Scientist: The target is the molybdopterin synthase catalytic subunit from Alphaproteobacteria: MGVRVQTDPFNAGAELKTFSSVQTNAGAVVTFTGIVRDLPDNPLAFMEIEHYPGMTEKALEKICDTAIERWKLADALVIHRYGKLTAGEDIMMVATASKHRKDAFEAAEFLMDYLKSRAPFWKKEHAKDGADWVAQRSEDEDALNRW

The starting binder is an antibody Fv: VH: QVQLPESGPRLVKPSETLSLTCSVSGESVDGSILLWTWIRQHPGKGLEWIGNILVVVLQNYSPSLKTRLTISIDTSKNQFYLRLNSATAADTAVYYCARINIGPPREEGPSNAMHVWGQGTTVTVSS VL: DIVMTQSPLSLPVTPGEPASISCRSSQSLLQSNGYNYFDWYLQKPGQSPQLLIYLVSNRASGVPDRFSGSGSGTYFTLKISRVEAEDVGVYYCMQGLRMRLTFGQGTKVEIK

Structure prediction before any mutation:
């Protein structure tokens, strides 16, 4: 199980290859990568992501441990950046490994849903018209209801 | 507006368990990134942090109390709880619940500030 | 544990005059993210504590601008530019650098 919270960029393809290559008893790997998107009508100059050092890492570790236990995962990986990011940069990734694909998919969705709603990260978008902190969306909270 | 009334027995016998409830109204106890917090104040003394719970993730406890302390949450009742086992006279205090909002402030960044407080409940540990 | 030491512990005041309370922490409260995790609380007589200033210098909602906070690292100051009768009570500093919160001893502010 791996949890990393970092300012430095990461290579999602290389991380996935490394993660997959060490699985000895898994038949499925699922991954998701979140990226900074650009808005055509109001281009994003950069995104600023803050976290709560210590607490963010522990929250992610707990969320990962829960997914591993619930879906009997062989392994799980979460990498999340903070600091200044520009459009096209990878923000975060998750990867799950399991015997069967259903568990790997469901656990990856669980990780994403809980990361978005329960991990202490805050995003500030800097566009040409100004900057604002991104509000928590009600649909992110609603996604937790299925778990 | 968010309100945090505390409730529970006001008199506890030594060696028994001190049990308190914080009833949350005006918002969901399992929303967003909220730290639900217990503070106590001994007679004539200052404030002492007991612990908190980050919903669905983890508890943080005062080191001096952690061997006797459990903080838990019941989302169906919109409540969170304090249990302090093996109570002694030294546990006599006013107990407060409080809320820390560590979600996105518009300009100030993350904080452990307690923006909302309950009114407090007095617990006496005595024979 | 991070020890928070307030000075003075008792502060008699005259309405209309300025007042100042200091707080020293046993460790720097400056986190690598650039924030000092330091707050001030006021407990008025017979009331629950209320947040006054958070992250050193930000006034909580409804707090008059006669209250100001400053400082960094290990030394922090609360100033009241013109004390009013309603400002009496016990003032507490608090650190939240780690998830283990600690308070200062309190400064009792009362009218002379």
């Amino acid at each position: 199980m791996g949890v990393r919270v970092q300012t430095d960029p990461f290579n999602a393809g290389a991380e996935l290859k490394t993660f997959s290559s060490v699985q000895t008893n898994a038949g499925a790997v699922v991954t998701f990568t979140g990226i900074v998107r650009d808005l055509p009508d109001n281009p994003l100059a950069f995104m600023e992501i803050e976290h709560y050092p210590g607490m963010t890492e522990k929250a992610l570790e707990k969320i990962c441990d829960t997914a591993i236990e619930r879906w009997k995962l062989a392994d799980a990986l979460v990498i999340h950046r903070y600091g200044k990011l520009t459009a096209g940069e990878d923000i975060m990734m998750v990867a799950t490994a399991s015997k069967h694909r259903k568990d790997a998919f469901e656990a990856a969705e669980f990780l994403m849903d809980y990361l978005k709603s329960r991990a202490p990260f805050w995003k500030k978008e800097h566009a040409k018209d100004g900057a604002d902190w991104v509000a928590q969306r009600s649909e992110d909270e609603d996604a937790l209801n299925r778990w | 507006q968010v309100q945090l009334p505390e409730s529970g027995p006001r008199l506890v016998k030594p060696s028994e368990t001190l049990s308190l409830t914080c009833s949350v109204s005006g918002e969901s106890v399992d929303g967003s990134i909220l730290l639900w917090t217990w503070i106590r104040q001994h007679p004539g003394k200052g404030l002492e942090w007991i612990g908190n719970i980050l919903v669905v993730v983890l508890q943080n406890y005062s080191p001096s109390l952690k061997t006797r302390l459990t903080i838990s949450i019941d989302t169906s009742k919109n409540q969170f709880y304090l249990r302090l086992n093996s109570a002694t006279a030294a546990d006599t205090a006013v107990y407060y619940c409080a809320r820390i909002n560590i979600g996105p402030p518009r300009e100030e960044g993350p904080s452990n500030a307690m923006h909302v407080w309950g009114q407090g409940t007095t617990v006496t540990v005595s024979s | 544990d991070i020890v928070m030491t307030q000075s003075p512990l008792s502060l008699p005041v005259t309405p209309g005059e300025p007042a100042s309370i200091s707080c020293r922490s046993s460790q720097s409260l400056l986190q690598s993210n650039g924030y000092n995790y330091f707050d001030w609380y006021l407990q008025k007589p017979g009331q629950s504590p209320q947040l006054l200033i958070y992250l050193v210098s930000n006034r909580a909602s409804g707090v008059p601008d006669r209250f100001s906070g400053s400082g960094s690292g290990t030394y922090f100051t609360l100033k009241i530019s013109r004390v009013e009768a309603e400002d009496v009570g016990v003032y507490y500093c608090m650190q939240g650098l780690r998830m283990r919160l600690t308070f200062g001893q309190g400064t009792k502010v009362e009218i002379k």

How does it sit on the target?

Colleague: Every structure and binding effect here is a model's prediction, not an experimental finding. Numbering runs sequentially along each chain.

The heavy chain's third binding loop lies against target Y52, M55, W122 and W133. Its second loop meets the target's helical residues K58, A59, K62 and Y114, and its first reaches M55, R118 and P120. The light chain covers target Y52, P53, M55 and K58.

Scientist: Taking that as the running best, what does heavy G103→N do?

Colleague: This third-loop glycine only grazes target W122. The variant underperforms in silico and has no reliable pose. The loop may need glycine's small size or backbone freedom here.

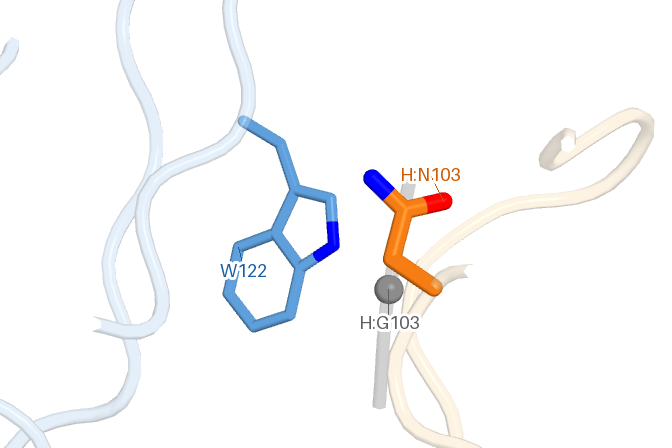
Heavy G103→N beside target W122, with the old side chain in gray, the new one in orange and target residues in blue. Dashes in these pictures mark polar contacts in a single prediction; some don't hold up in repeat predictions, and the text doesn't count them.

Scientist: What about heavy R106→P, further along that loop?

Colleague: The arginine makes a backbone hydrogen bond to target W133. The variant comes out about level with the running best and is not kept. Proline only brushes W133, and packing is lost between heavy I102 and target M55 and between light Y37 and target Y52, while light M99 gains target G54. The arginine side chain seems dispensable.

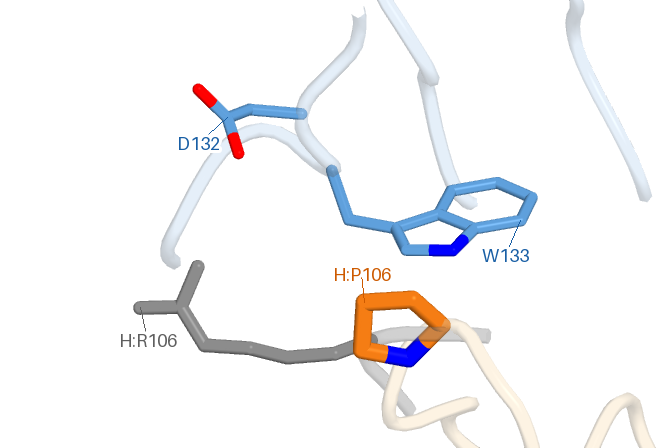
Heavy R106→P with target D132 and W133.

Scientist: And heavy I33→D together with heavy R106→P?

Colleague: Heavy I33, in the first loop, rests on target P120, and heavy R106 has its bond to target W133. The pair underperforms in silico, with no trustworthy placement. Since the proline alone is neutral, suspicion falls on aspartate, which would bring a charge against a nonpolar ring.

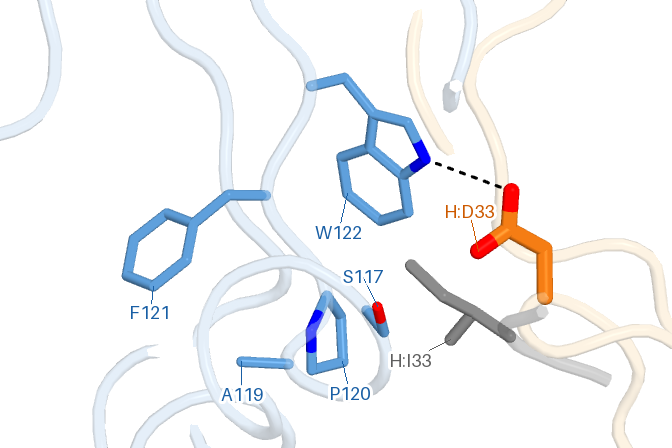
Heavy I33→D near target P120, F121 and W122.

Scientist: Suppose heavy R106→Y comes with light M99→V?

Colleague: The arginine again starts out bonded to target W133, and the methionine, in the light chain's third loop, lies against target M55 and K58. The prediction is essentially unchanged, so neither mutation is carried forward. Tyrosine packs against W133 and valine against target G54 and M55. Heavy N60 gains target M55 and light N33 gains E50, but heavy I102 loses its M55 contact and W122 bond, and heavy N112 its Y52 bond. Gains and losses plausibly cancel.

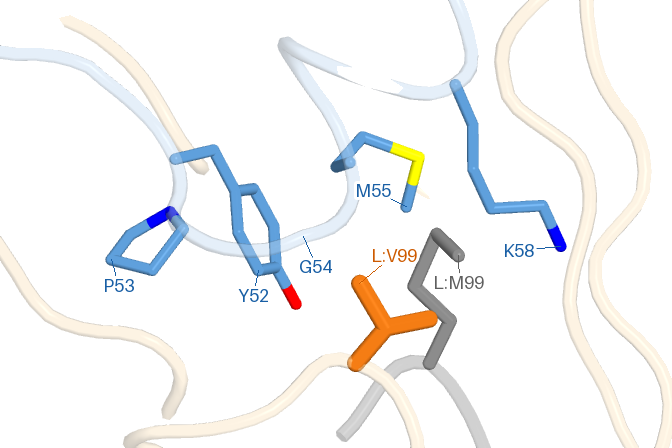
Light M99→V near target G54, M55 and K58.

Scientist: How does heavy P105→D fare?

Colleague: That third-loop proline hydrogen-bonds through its backbone to target W133. In silico, the variant underperforms. No dependable pose emerges to explain why, though losing the ring's stiffness or adding a charge could be responsible.

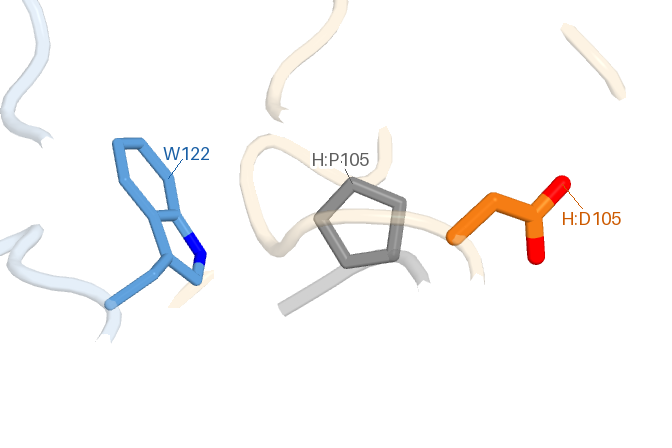
Heavy P105→D with target W122.

Scientist: And its neighbour, heavy P104→L?

Colleague: This proline sits against target W122. Leucine underperforms in silico and leaves the placement uncertain. Both residues are nonpolar, so proline's compact shape or its hold on the backbone may be what counts.

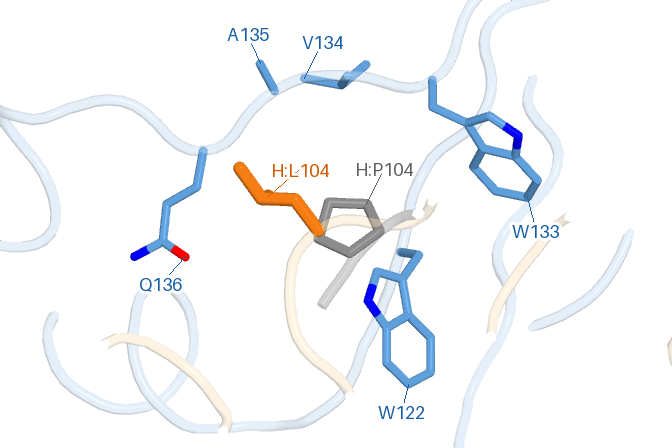
Heavy P104→L near target W122, W133 and Q136.

Scientist: What happens with heavy L54→D plus heavy G103→I?

Colleague: The leucine, in the second loop, lightly touches target M55 and A59, and the glycine skims W122. This variant underperforms in silico by a wide margin, without a credible pose. A charge beside nonpolar residues could be costly, and isoleucine, like asparagine, could crowd the glycine's site, but the two effects cannot be separated.

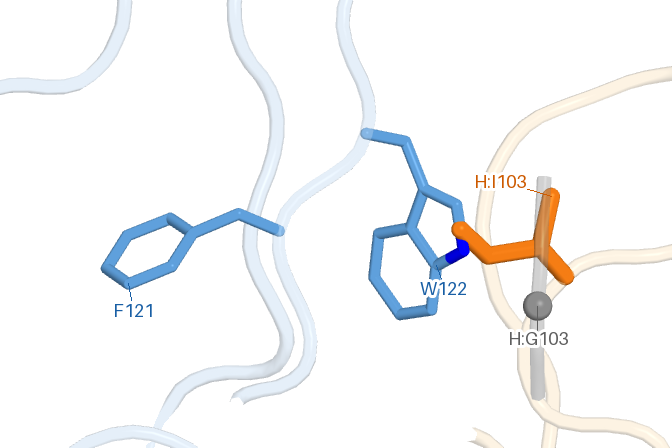
Heavy G103→I near target F121 and W122, with the variant laid onto the earlier design's pose.

Scientist: What about heavy G109→A?

Colleague: This third-loop glycine has only a marginal contact with target E50. The alanine variant underperforms in silico and cannot be placed with confidence. The contacts do not explain it; perhaps the loop needs a turn that glycine makes more easily.

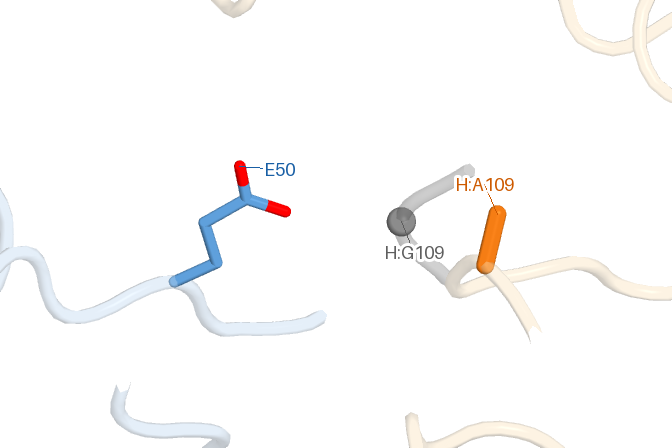
Heavy G109→A near target E50, with the variant laid onto the earlier design's pose.

Scientist: And heavy I33→L with heavy L54→P?

Colleague: The isoleucine leans on target P120, and the leucine brushes M55 and A59. Together the mutations underperform heavily in silico, and no pose is reliable. Proline might distort the second loop and leucine might fit P120 less well, but neither is isolated.

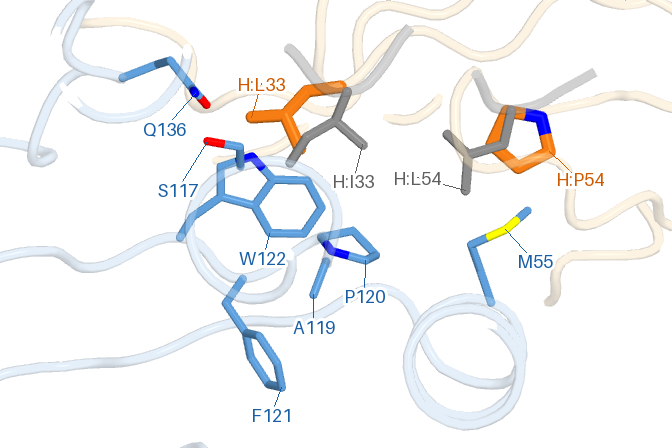
Heavy I33→L and L54→P near target M55, P120 and W122.

Scientist: What comes of heavy G31→A with heavy N112→E?

Colleague: The first-loop glycine just reaches target R118 and E141, while the third-loop asparagine lies against target Y52 and hydrogen-bonds to it. The variant underperforms in silico, with its position unresolved. Glutamate might disrupt the Y52 contact, or alanine might restrict the first loop. The starting design remains the running best.

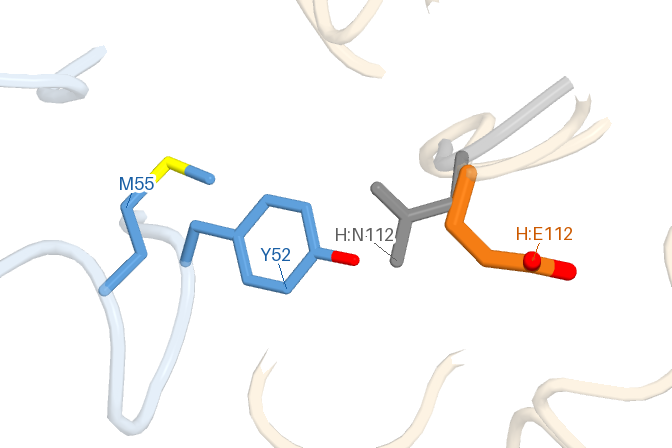
Heavy N112→E near target Y52 and M55.

Scientist: How about heavy L54→Y with heavy V57→I?

Colleague: Alongside the leucine's faint contacts with target M55 and A59, the valine in the same loop rests on target A59 and K62. This variant outperforms in silico and becomes the running best. Tyrosine packs against M55 and hydrogen-bonds to the backbone of target R118, while isoleucine meets K62 and R118. Heavy S32 gains a bond to target Q136, and heavy L58 reaches A59. Heavy I102 loses its bond to target W122, heavy P110 its packing there, and light M99 its contact with K58. The larger side chains probably fill space against the helices, though neither can take the credit alone.

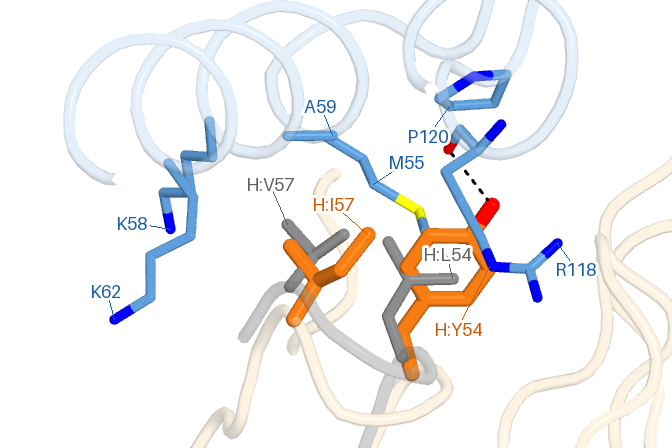
Heavy L54→Y and V57→I near target M55, K62 and R118.

Scientist: From there, what does light M99→G do?

Colleague: The methionine now rests on target Y52 and M55. Glycine outperforms it in silico and is carried forward. It makes a backbone hydrogen bond to Y52, while light S32 bonds to target Y82 and light N33 to the backbone of target H51. Heavy L35 gains packing against M55, though heavy L58 loses A59. Valine brought no gain here in a different combination, so removing the side chain entirely may be what lets the light chain settle closer.

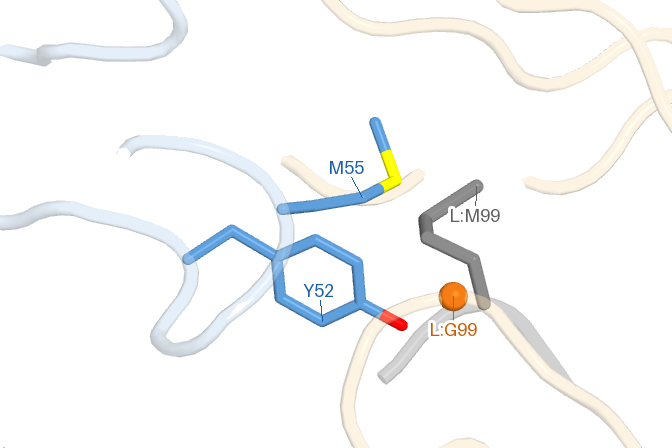
Light M99→G near target Y52 and M55.

Scientist: And heavy V56→D?

Colleague: This second-loop valine touches target Y114 in the starting design but has no consistent partner in the running best. In silico, the variant outperforms, and the aspartate is kept. It forms a salt bridge with target R118, and heavy I57 gains contact with Y114. The negative charge probably suits this site because it has a positive partner within reach.

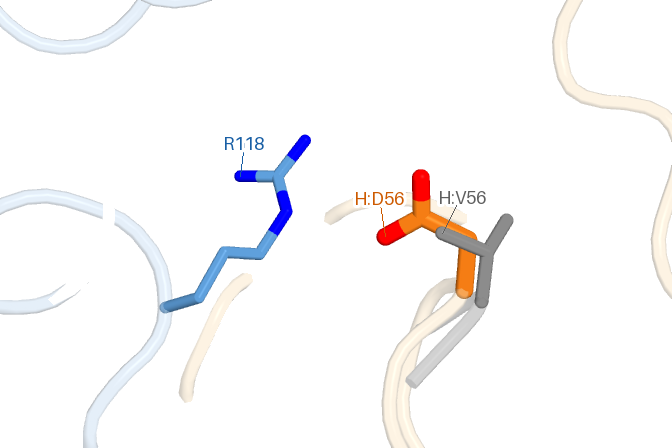
Heavy V56→D with target R118.

Scientist: What about heavy S32→T with heavy P105→F?

Colleague: The first-loop serine hydrogen-bonds to target Q136, and the proline now only skims target W133. The variant is on a par with the running best and is not adopted. Threonine makes a backbone hydrogen bond to target W122, and phenylalanine one to target E50. Heavy R106 also meets E50, and light R100 no longer sits near the like charge of target K58. These changes may just offset the lost Q136 bond.

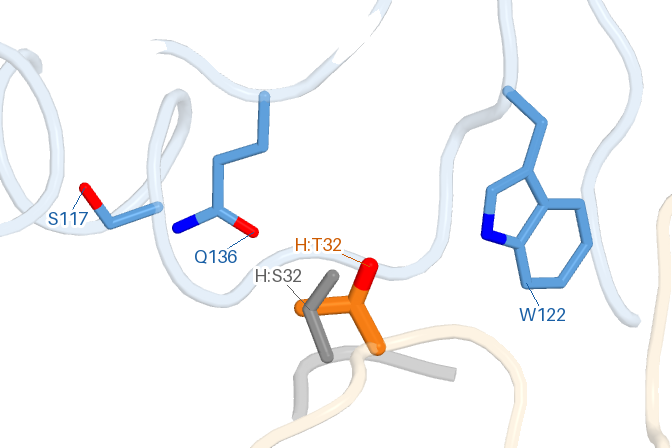
Heavy S32→T near target S117, W122 and Q136.

Scientist: Which design is best overall?

Colleague: The one carrying heavy L54→Y, V56→D and V57→I with light M99→G: VH: QVQLPESGPRLVKPSETLSLTCSVSGESVDGSILLWTWIRQHPGKGLEWIGNIYVDILQNYSPSLKTRLTISIDTSKNQFYLRLNSATAADTAVYYCARINIGPPREEGPSNAMHVWGQGTTVTVSS VL: DIVMTQSPLSLPVTPGEPASISCRSSQSLLQSNGYNYFDWYLQKPGQSPQLLIYLVSNRASGVPDRFSGSGSGTYFTLKISRVEAEDVGVYYCMQGLRGRLTFGQGTKVEIK

It far outperforms the starting design in silico, although confidence in its predicted interface is only moderate.

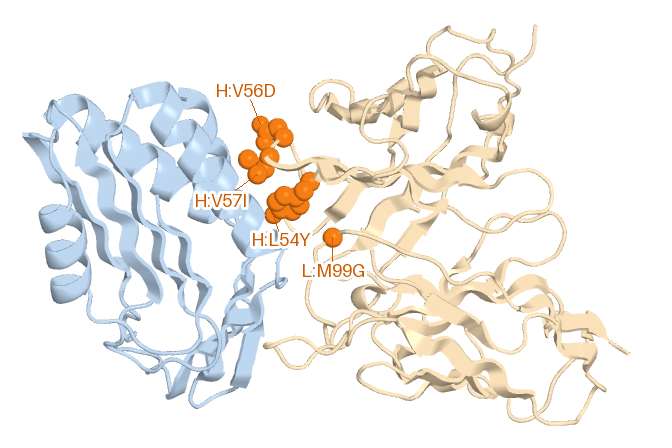
The final complex, with the target in pale blue, the binder in pale orange and the side chains that differ from the start as orange spheres.

Scientist: So what does this target want from a binder?

Colleague: The predictions favor a second heavy loop fitted against the target's helices. That means tyrosine at heavy 54 against target M55, R118 and P120, an acid at heavy 56 paired with R118, and a branched nonpolar residue at heavy 57 against target A59, K62, I63 and Y114. They also favor glycine at light 99, with the light chain hydrogen-bonding around target Y52.

Nonpolar heavy I33, I102 and P104 cover target W122 and look worth preserving, as do the glycines at heavy 103 and 109. Heavy 106 is tolerant, and heavy 105 accepts phenylalanine in one pairing but fares poorly with aspartate. The predictions argue against aspartate at heavy 33 and, less certainly because the mutations come in pairs, against aspartate or proline at heavy 54 and glutamate at heavy 112. Added charge is favored where the target offers an opposite one.